# Editing an antibody Fv against an HxlR-type helix-turn-helix protein

Target, an HTH hxlR-type domain-containing protein from Sphingomonadales: MKTYQPSRSPCPIGRAARVLGDRWVLLILREAFFGAERFEDFIEPLGINRAALTSRLAILQEAGLMVREPPEGKRARYMLTERAKALTPMYREMADWGAQHLFGEDEAPTDWATKVS

Starting antibody Fv: VH: EVQLLESGGGLVQPGGSLRLSCAASGFPIKNSELSWVRQAPGKGLEWVSSIIVIIGVTYYADSVKGRFTISRDNSKNTLYLQMNSLRAEDTAVYYCARLLSMLMERRFKEDVWGQGTTVTVSS VL: QAVLTQPASLSASPGASASLTCTLRSGINVGNKFIYWYQQKPGSPPQYLLRYGSESTKQQGSGVPSRFSGSKDASANAGILLISGLQSEDEADYYCMIYLSIDVVFGGGTKLTVL

The site is largely helical. The heavy chain meets target F33 to G35 and K85 to R92, while the light chain lies along target P89 to H101. Both reach target P109. Numbering is sequential along each chain.

All structures here are predicted, and the binding verdicts are computed from them rather than measured. Each round edits the template, meaning the best design so far.

## Round 1: heavy-chain N31M + light-chain S101W

Problem: Do these edits give better predicted affinity than the template has?

Solution: No, predicted affinity is about equal. Heavy-chain N31 has no steady contact, and methionine only grazes target F34. Light-chain W101 keeps serine's backbone hydrogen bond to target E93 and adds packing against target P89, M90 and E93, without evident net benefit. The template stands.

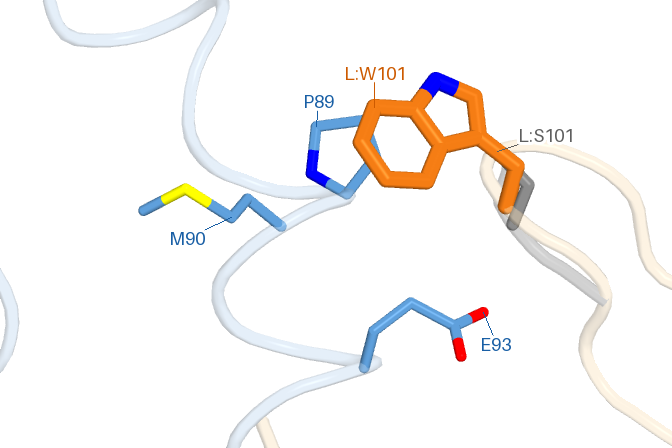
Light-chain S101W, with the old side chain gray, the new one orange, and target P89, M90 and E93 blue. Only one of the repeated predictions is pictured each time, with dashes for its possible hydrogen bonds; only those that persist from model to model count as bonds in the text.

## Round 2: heavy-chain I54P + light-chain S54T

Problem: Is this pair expected to improve, impair or maintain binding?

Solution: It likely improves predicted binding. Heavy-chain position 54 shifts from target G35 to F34, where proline's ring may suit the aromatic surface. Light-chain T54 rests against target Q100, which serine only brushes. Elsewhere, heavy-chain I55 gains packing on target K85, and heavy-chain R106 forms a salt bridge with target E31, though it also nears the positive target R30. Both edits enter the template.

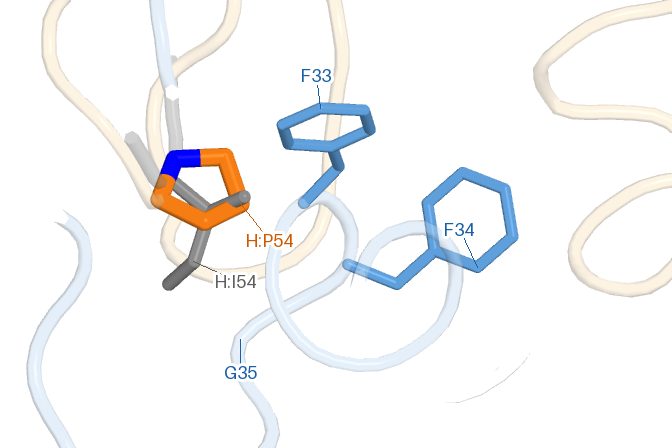
Heavy-chain I54P beside target F33, F34 and G35.

## Round 3: heavy-chain E33H + R107K

Problem: Say we make both edits. Gain, loss or no real change in predicted binding?

Solution: A large predicted loss. Heavy-chain H33 offers target R92 a hydrogen bond in place of a salt bridge. Heavy-chain K107 loses arginine's salt bridge to target E31 and finds no steady partner. Lost charge pairing is a plausible cause, and the template stays.

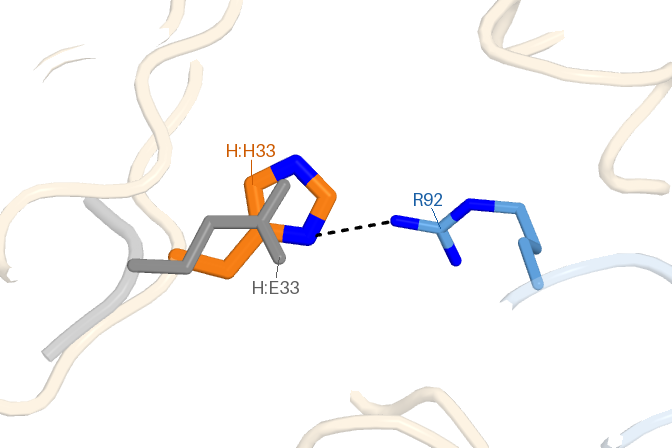
Heavy-chain E33H beside target R92.

## Round 4: heavy-chain E33Y + I55Y

Problem: Keep or toss, going by predicted binding?

Solution: Toss; predicted binding worsens sharply. In the template, heavy-chain E33 pairs with target R92, and heavy-chain I55 lies against target F33 and K85. The variant cannot be placed reliably, so its contacts are unknown. The tyrosines remove a charge and add bulk, either of which could hurt.

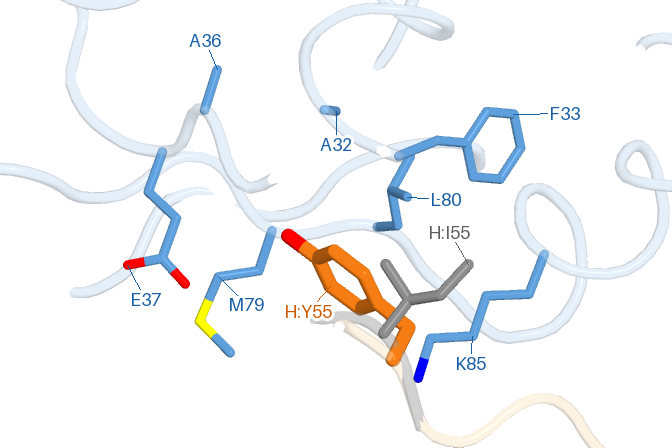
Heavy-chain I55Y among target residues including F33, L80 and K85.

## Round 5: heavy-chain P54R + light-chain G53T

Problem: Does this pair improve modelled binding?

Solution: No, modelled binding gets worse. Heavy-chain R54 trades proline's contact with target F34 for packing on target G35 and a salt bridge to target E37. Light-chain T53 packs against and hydrogen-bonds to target Q100, which glycine hardly reaches, but light-chain T54 loses its hold there. The new polar contacts apparently fail to repay the lost packing. Neither edit is kept.

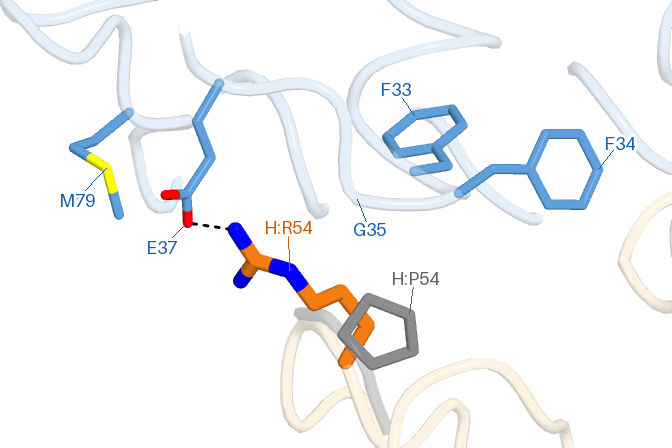
Heavy-chain P54R near target F34, G35 and E37.

## Round 6: heavy-chain E105D + light-chain G53K

Problem: Does this variant have better predicted affinity than the template?

Solution: No, far poorer predicted affinity. Beforehand, heavy-chain E105 leans on target W112 and light-chain G53 skims target Q100. Afterwards, the modelled complex is too uncertain to read. Lysine may not fit where glycine sits, but the shorter aspartate could also contribute. The template is unchanged.

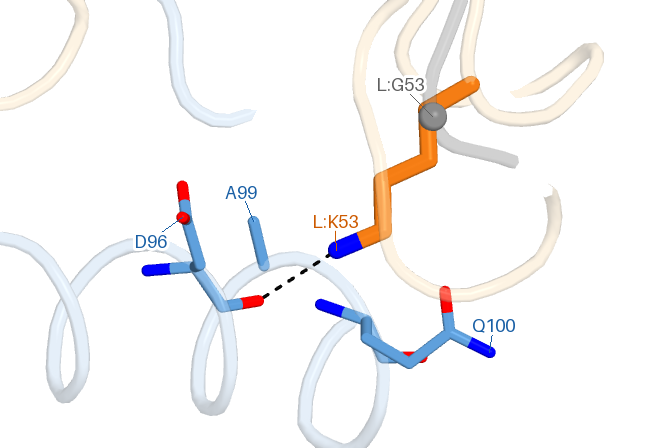
Light-chain G53K near target D96, A99 and Q100.

## Round 7: heavy-chain V57E + light-chain R51Y

Problem: Should we expect these edits to improve, impair or maintain binding?

Solution: They likely impair predicted binding. Heavy-chain E57 retains valine's packing on target K85 but brings a negative charge near target E82, suggesting repulsion. In the light-chain framework, Y51 loses arginine's faint contact with target T110. Heavy-chain I52 also comes off target T88. Both edits are dropped.

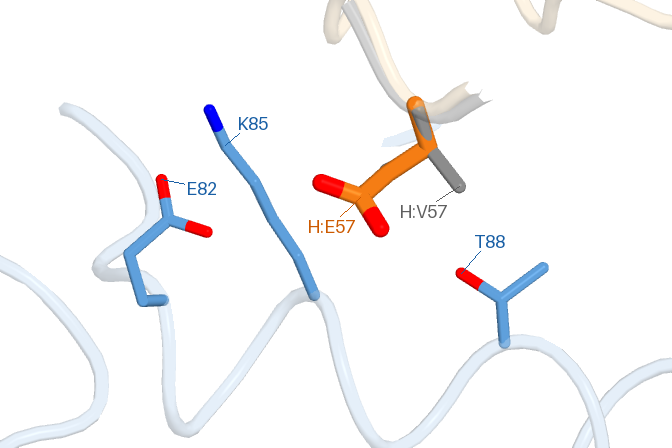
Heavy-chain V57E with target E82, K85 and T88.

## Round 8: heavy-chain P54I + light-chain T57N

Problem: Suppose we introduce this pair. Gain, loss or no real change in computed binding?

Solution: A computed loss. Heavy-chain I54 still reaches target F34 and adds G35. Light-chain N57 gains a hydrogen bond to the backbone of target A99 but gives up threonine's packing on target F103. The salt bridge from heavy-chain R106 to target E31 also disappears, so the cost may extend beyond the edited positions. The template holds.

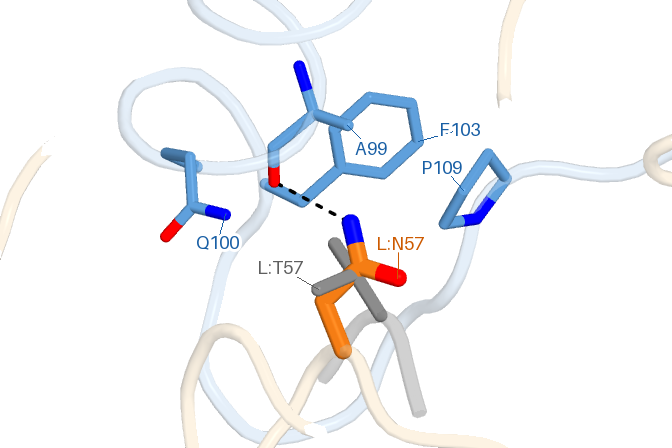
Light-chain T57N with target A99, Q100, F103 and P109.

## Round 9: heavy-chain R107L + light-chain Y99W

Problem: On predicted binding, is this a pair to keep or toss?

Solution: Keep; predicted binding improves. Heavy-chain L107 exchanges a salt bridge with target E31 for packing on target F34. Heavy-chain R106 still pairs with that glutamate and now also meets target F34, which may make the exchange affordable. Light-chain W99 lies against target R92 as tyrosine does, but offers a broader ring system. Both edits join the template.

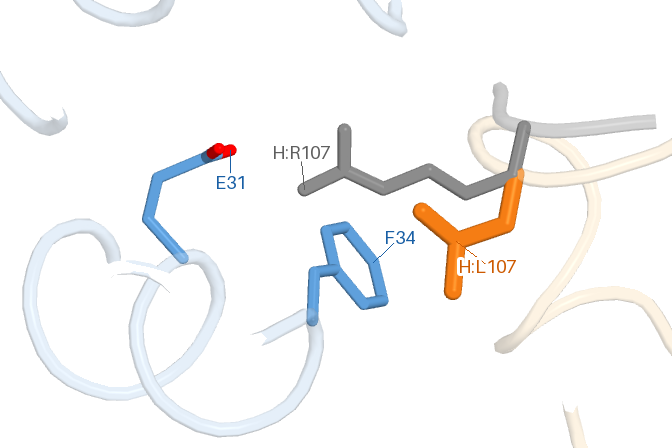
Heavy-chain R107L beside target E31 and F34.

## Round 10: heavy-chain L103E + light-chain F34R

Problem: Do these edits improve predicted binding?

Solution: No, they make predicted binding much worse. In the template, heavy-chain L103 sits against target Y91 and R92, and light-chain F34 against target A99. No trustworthy arrangement emerges for the variant. Putting charges at these nonpolar positions may be costly, even with target R92 nearby as a possible partner for glutamate. Neither edit carries forward.

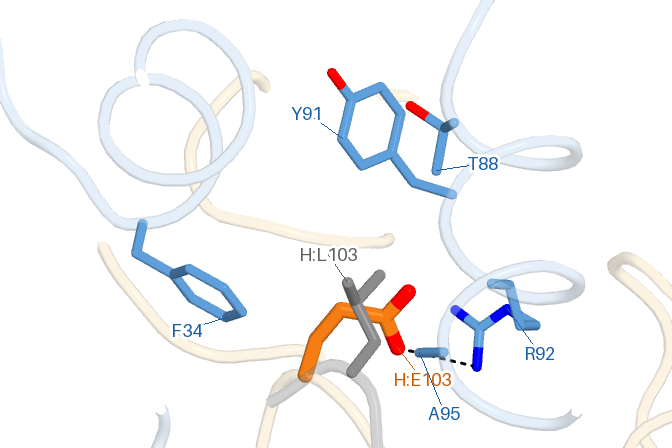
Heavy-chain L103E among target F34, T88, Y91, R92 and A95.

## Round 11: heavy-chain R106G + light-chain F34H

Problem: Does this pair raise predicted affinity above the template's?

Solution: No, predicted affinity is far poorer. Heavy-chain G106 loses the salt bridge to target E31 and the packing on target F34 and W112, leaving only glancing contact with target A113 and S117. Glycine may also loosen the loop. Light-chain H34 shifts from target A99 to Q100, where it packs and hydrogen-bonds. The template remains.

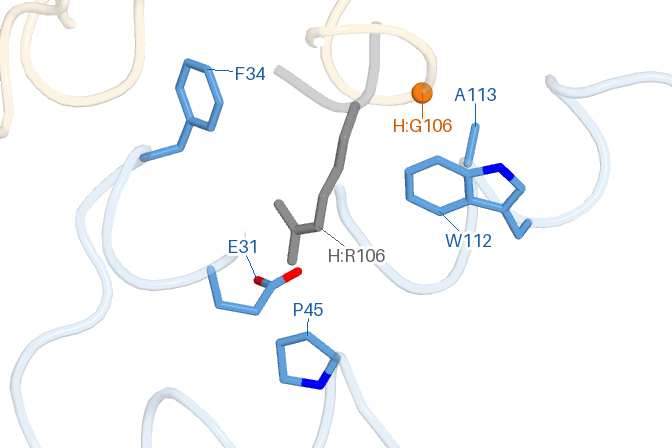
Heavy-chain R106G with target residues including E31, F34 and W112.

## Round 12: heavy-chain E105L + light-chain I102S

Problem: Would you predict that this pair improves, impairs or maintains binding?

Solution: It likely improves modelled binding. Heavy-chain E105 has no steady partner in this template, whereas leucine settles against target P109 and T110. Light-chain S102 gives up isoleucine's packing on target P89 and hydrogen-bonds to target R92. Each side chain plausibly suits its new partner, though their contributions cannot be separated. Both enter the template.

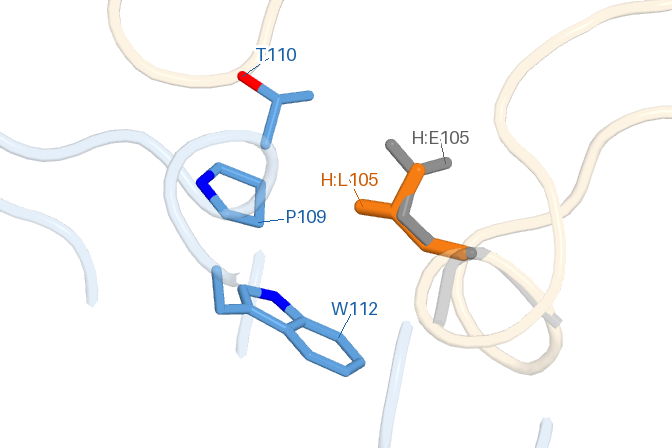
Heavy-chain E105L beside target P109, T110 and W112.

## Round 13: heavy-chain P54I + L103I

Problem: Say we install both isoleucines. Gain, loss or no real change in predicted binding?

Solution: A large predicted loss. Heavy-chain I54 keeps target F34 and adds G35, while heavy-chain I103 keeps target Y91 and R92 and adds F34. These contacts do not explain the drop. Farther away, heavy-chain M102 loses target A99, and light-chain K33 and F34 lose target Q100, suggesting a shifted fit. The template is retained.

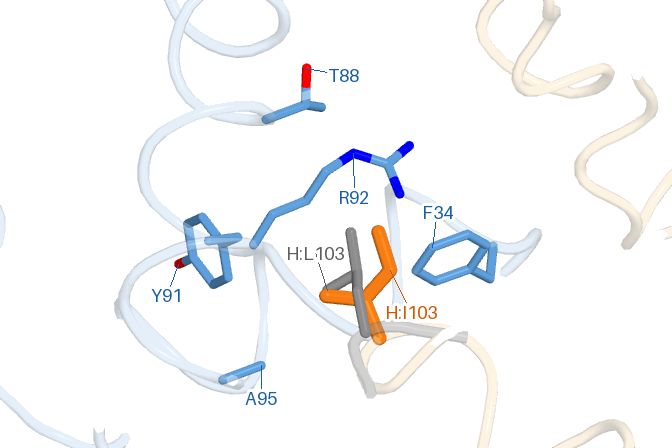
Heavy-chain L103I among target F34, T88, Y91, R92 and A95.

## Round 14: light-chain K33R + W99Y

Problem: Keep or toss, judging by modelled binding?

Solution: Toss; modelled binding worsens. Light-chain R33 preserves the salt bridge to target E93 but loses the backbone hydrogen bond with target Q100. Light-chain Y99 still rests on target R92, yet light-chain S102 no longer hydrogen-bonds to that arginine. Even conservative edits may disturb neighbouring polar contacts.

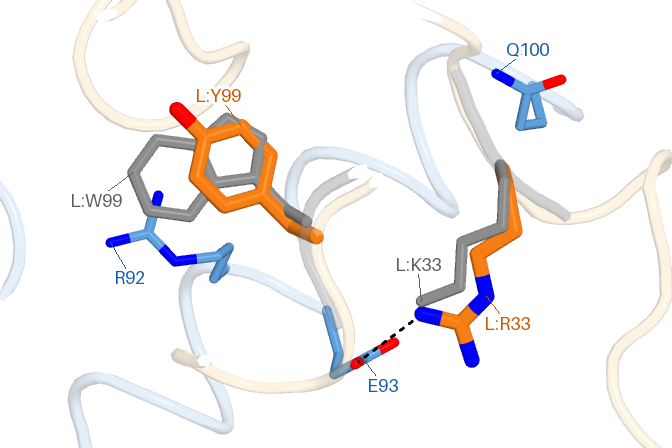
Light-chain K33R + W99Y with target R92, E93 and Q100.

## Round 15: heavy-chain R106W + light-chain N32Q

Problem: Does this pair improve predicted binding to the target?

Solution: No, predicted binding is worse. Heavy-chain W106 merely brushes target V116, abandoning arginine's salt bridge to target E31 and its packing on target F34 and W112. Heavy-chain L105 and L107 also lose packing. Light-chain Q32 turns a marginal contact with target H101 into a hydrogen bond, apparently too little to compensate. The template stays.

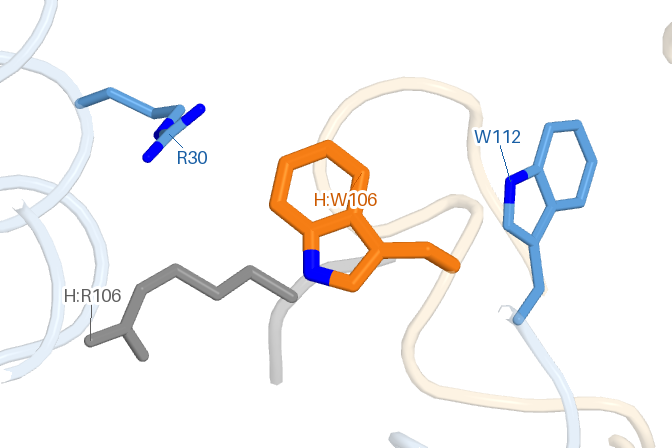
Heavy-chain R106W near target R30 and W112, with the old binder laid onto the new pose.

## What does this target want from a binder?

The best design comes from round 12 and ranks far above the start in predicted binding. It carries heavy-chain I54P + E105L + R107L and light-chain S54T + Y99W + I102S.

Its sequence: VH: EVQLLESGGGLVQPGGSLRLSCAASGFPIKNSELSWVRQAPGKGLEWVSSIIVPIGVTYYADSVKGRFTISRDNSKNTLYLQMNSLRAEDTAVYYCARLLSMLMLRLFKEDVWGQGTTVTVSS VL: QAVLTQPASLSASPGASASLTCTLRSGINVGNKFIYWYQQKPGSPPQYLLRYGTESTKQQGSGVPSRFSGSKDASANAGILLISGLQSEDEADYYCMIWLSSDVVFGGGTKLTVL

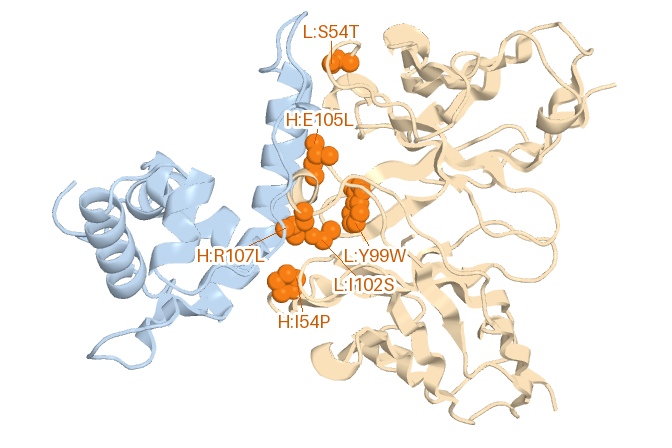
The whole final complex, with the target pale blue, the binder pale orange and side chains that differ from the start as orange spheres.

Because the edits come in pairs, preferences at single positions are inferences. The predictions favor surrounding target R92 with an acid at heavy-chain 33, leucine at heavy-chain 103, tryptophan at light-chain 99 and a small hydroxyl side chain at light-chain 102. Nearby, heavy-chain I52, I55, V57 and Y59 hold target F33, K85 and T88 through packing and hydrogen bonds.

At target F34, they favor nonpolar contact from heavy-chain P54, M104 and L107, with heavy-chain R106 both packing there and pairing with target E31. Target P109 likewise suits heavy-chain M102 and L105. Light-chain K33 supplies a positive charge for target E93, while light-chain F34, T54 and T57 cover target A99, Q100 and F103.

The predictions disfavor variants that remove the charge at heavy-chain 33 or 106, replace heavy-chain P54, enlarge light-chain G53, put an acid near target E82, or place charges at heavy-chain 103 and light-chain 34. They favor new contacts that leave these anchors in place.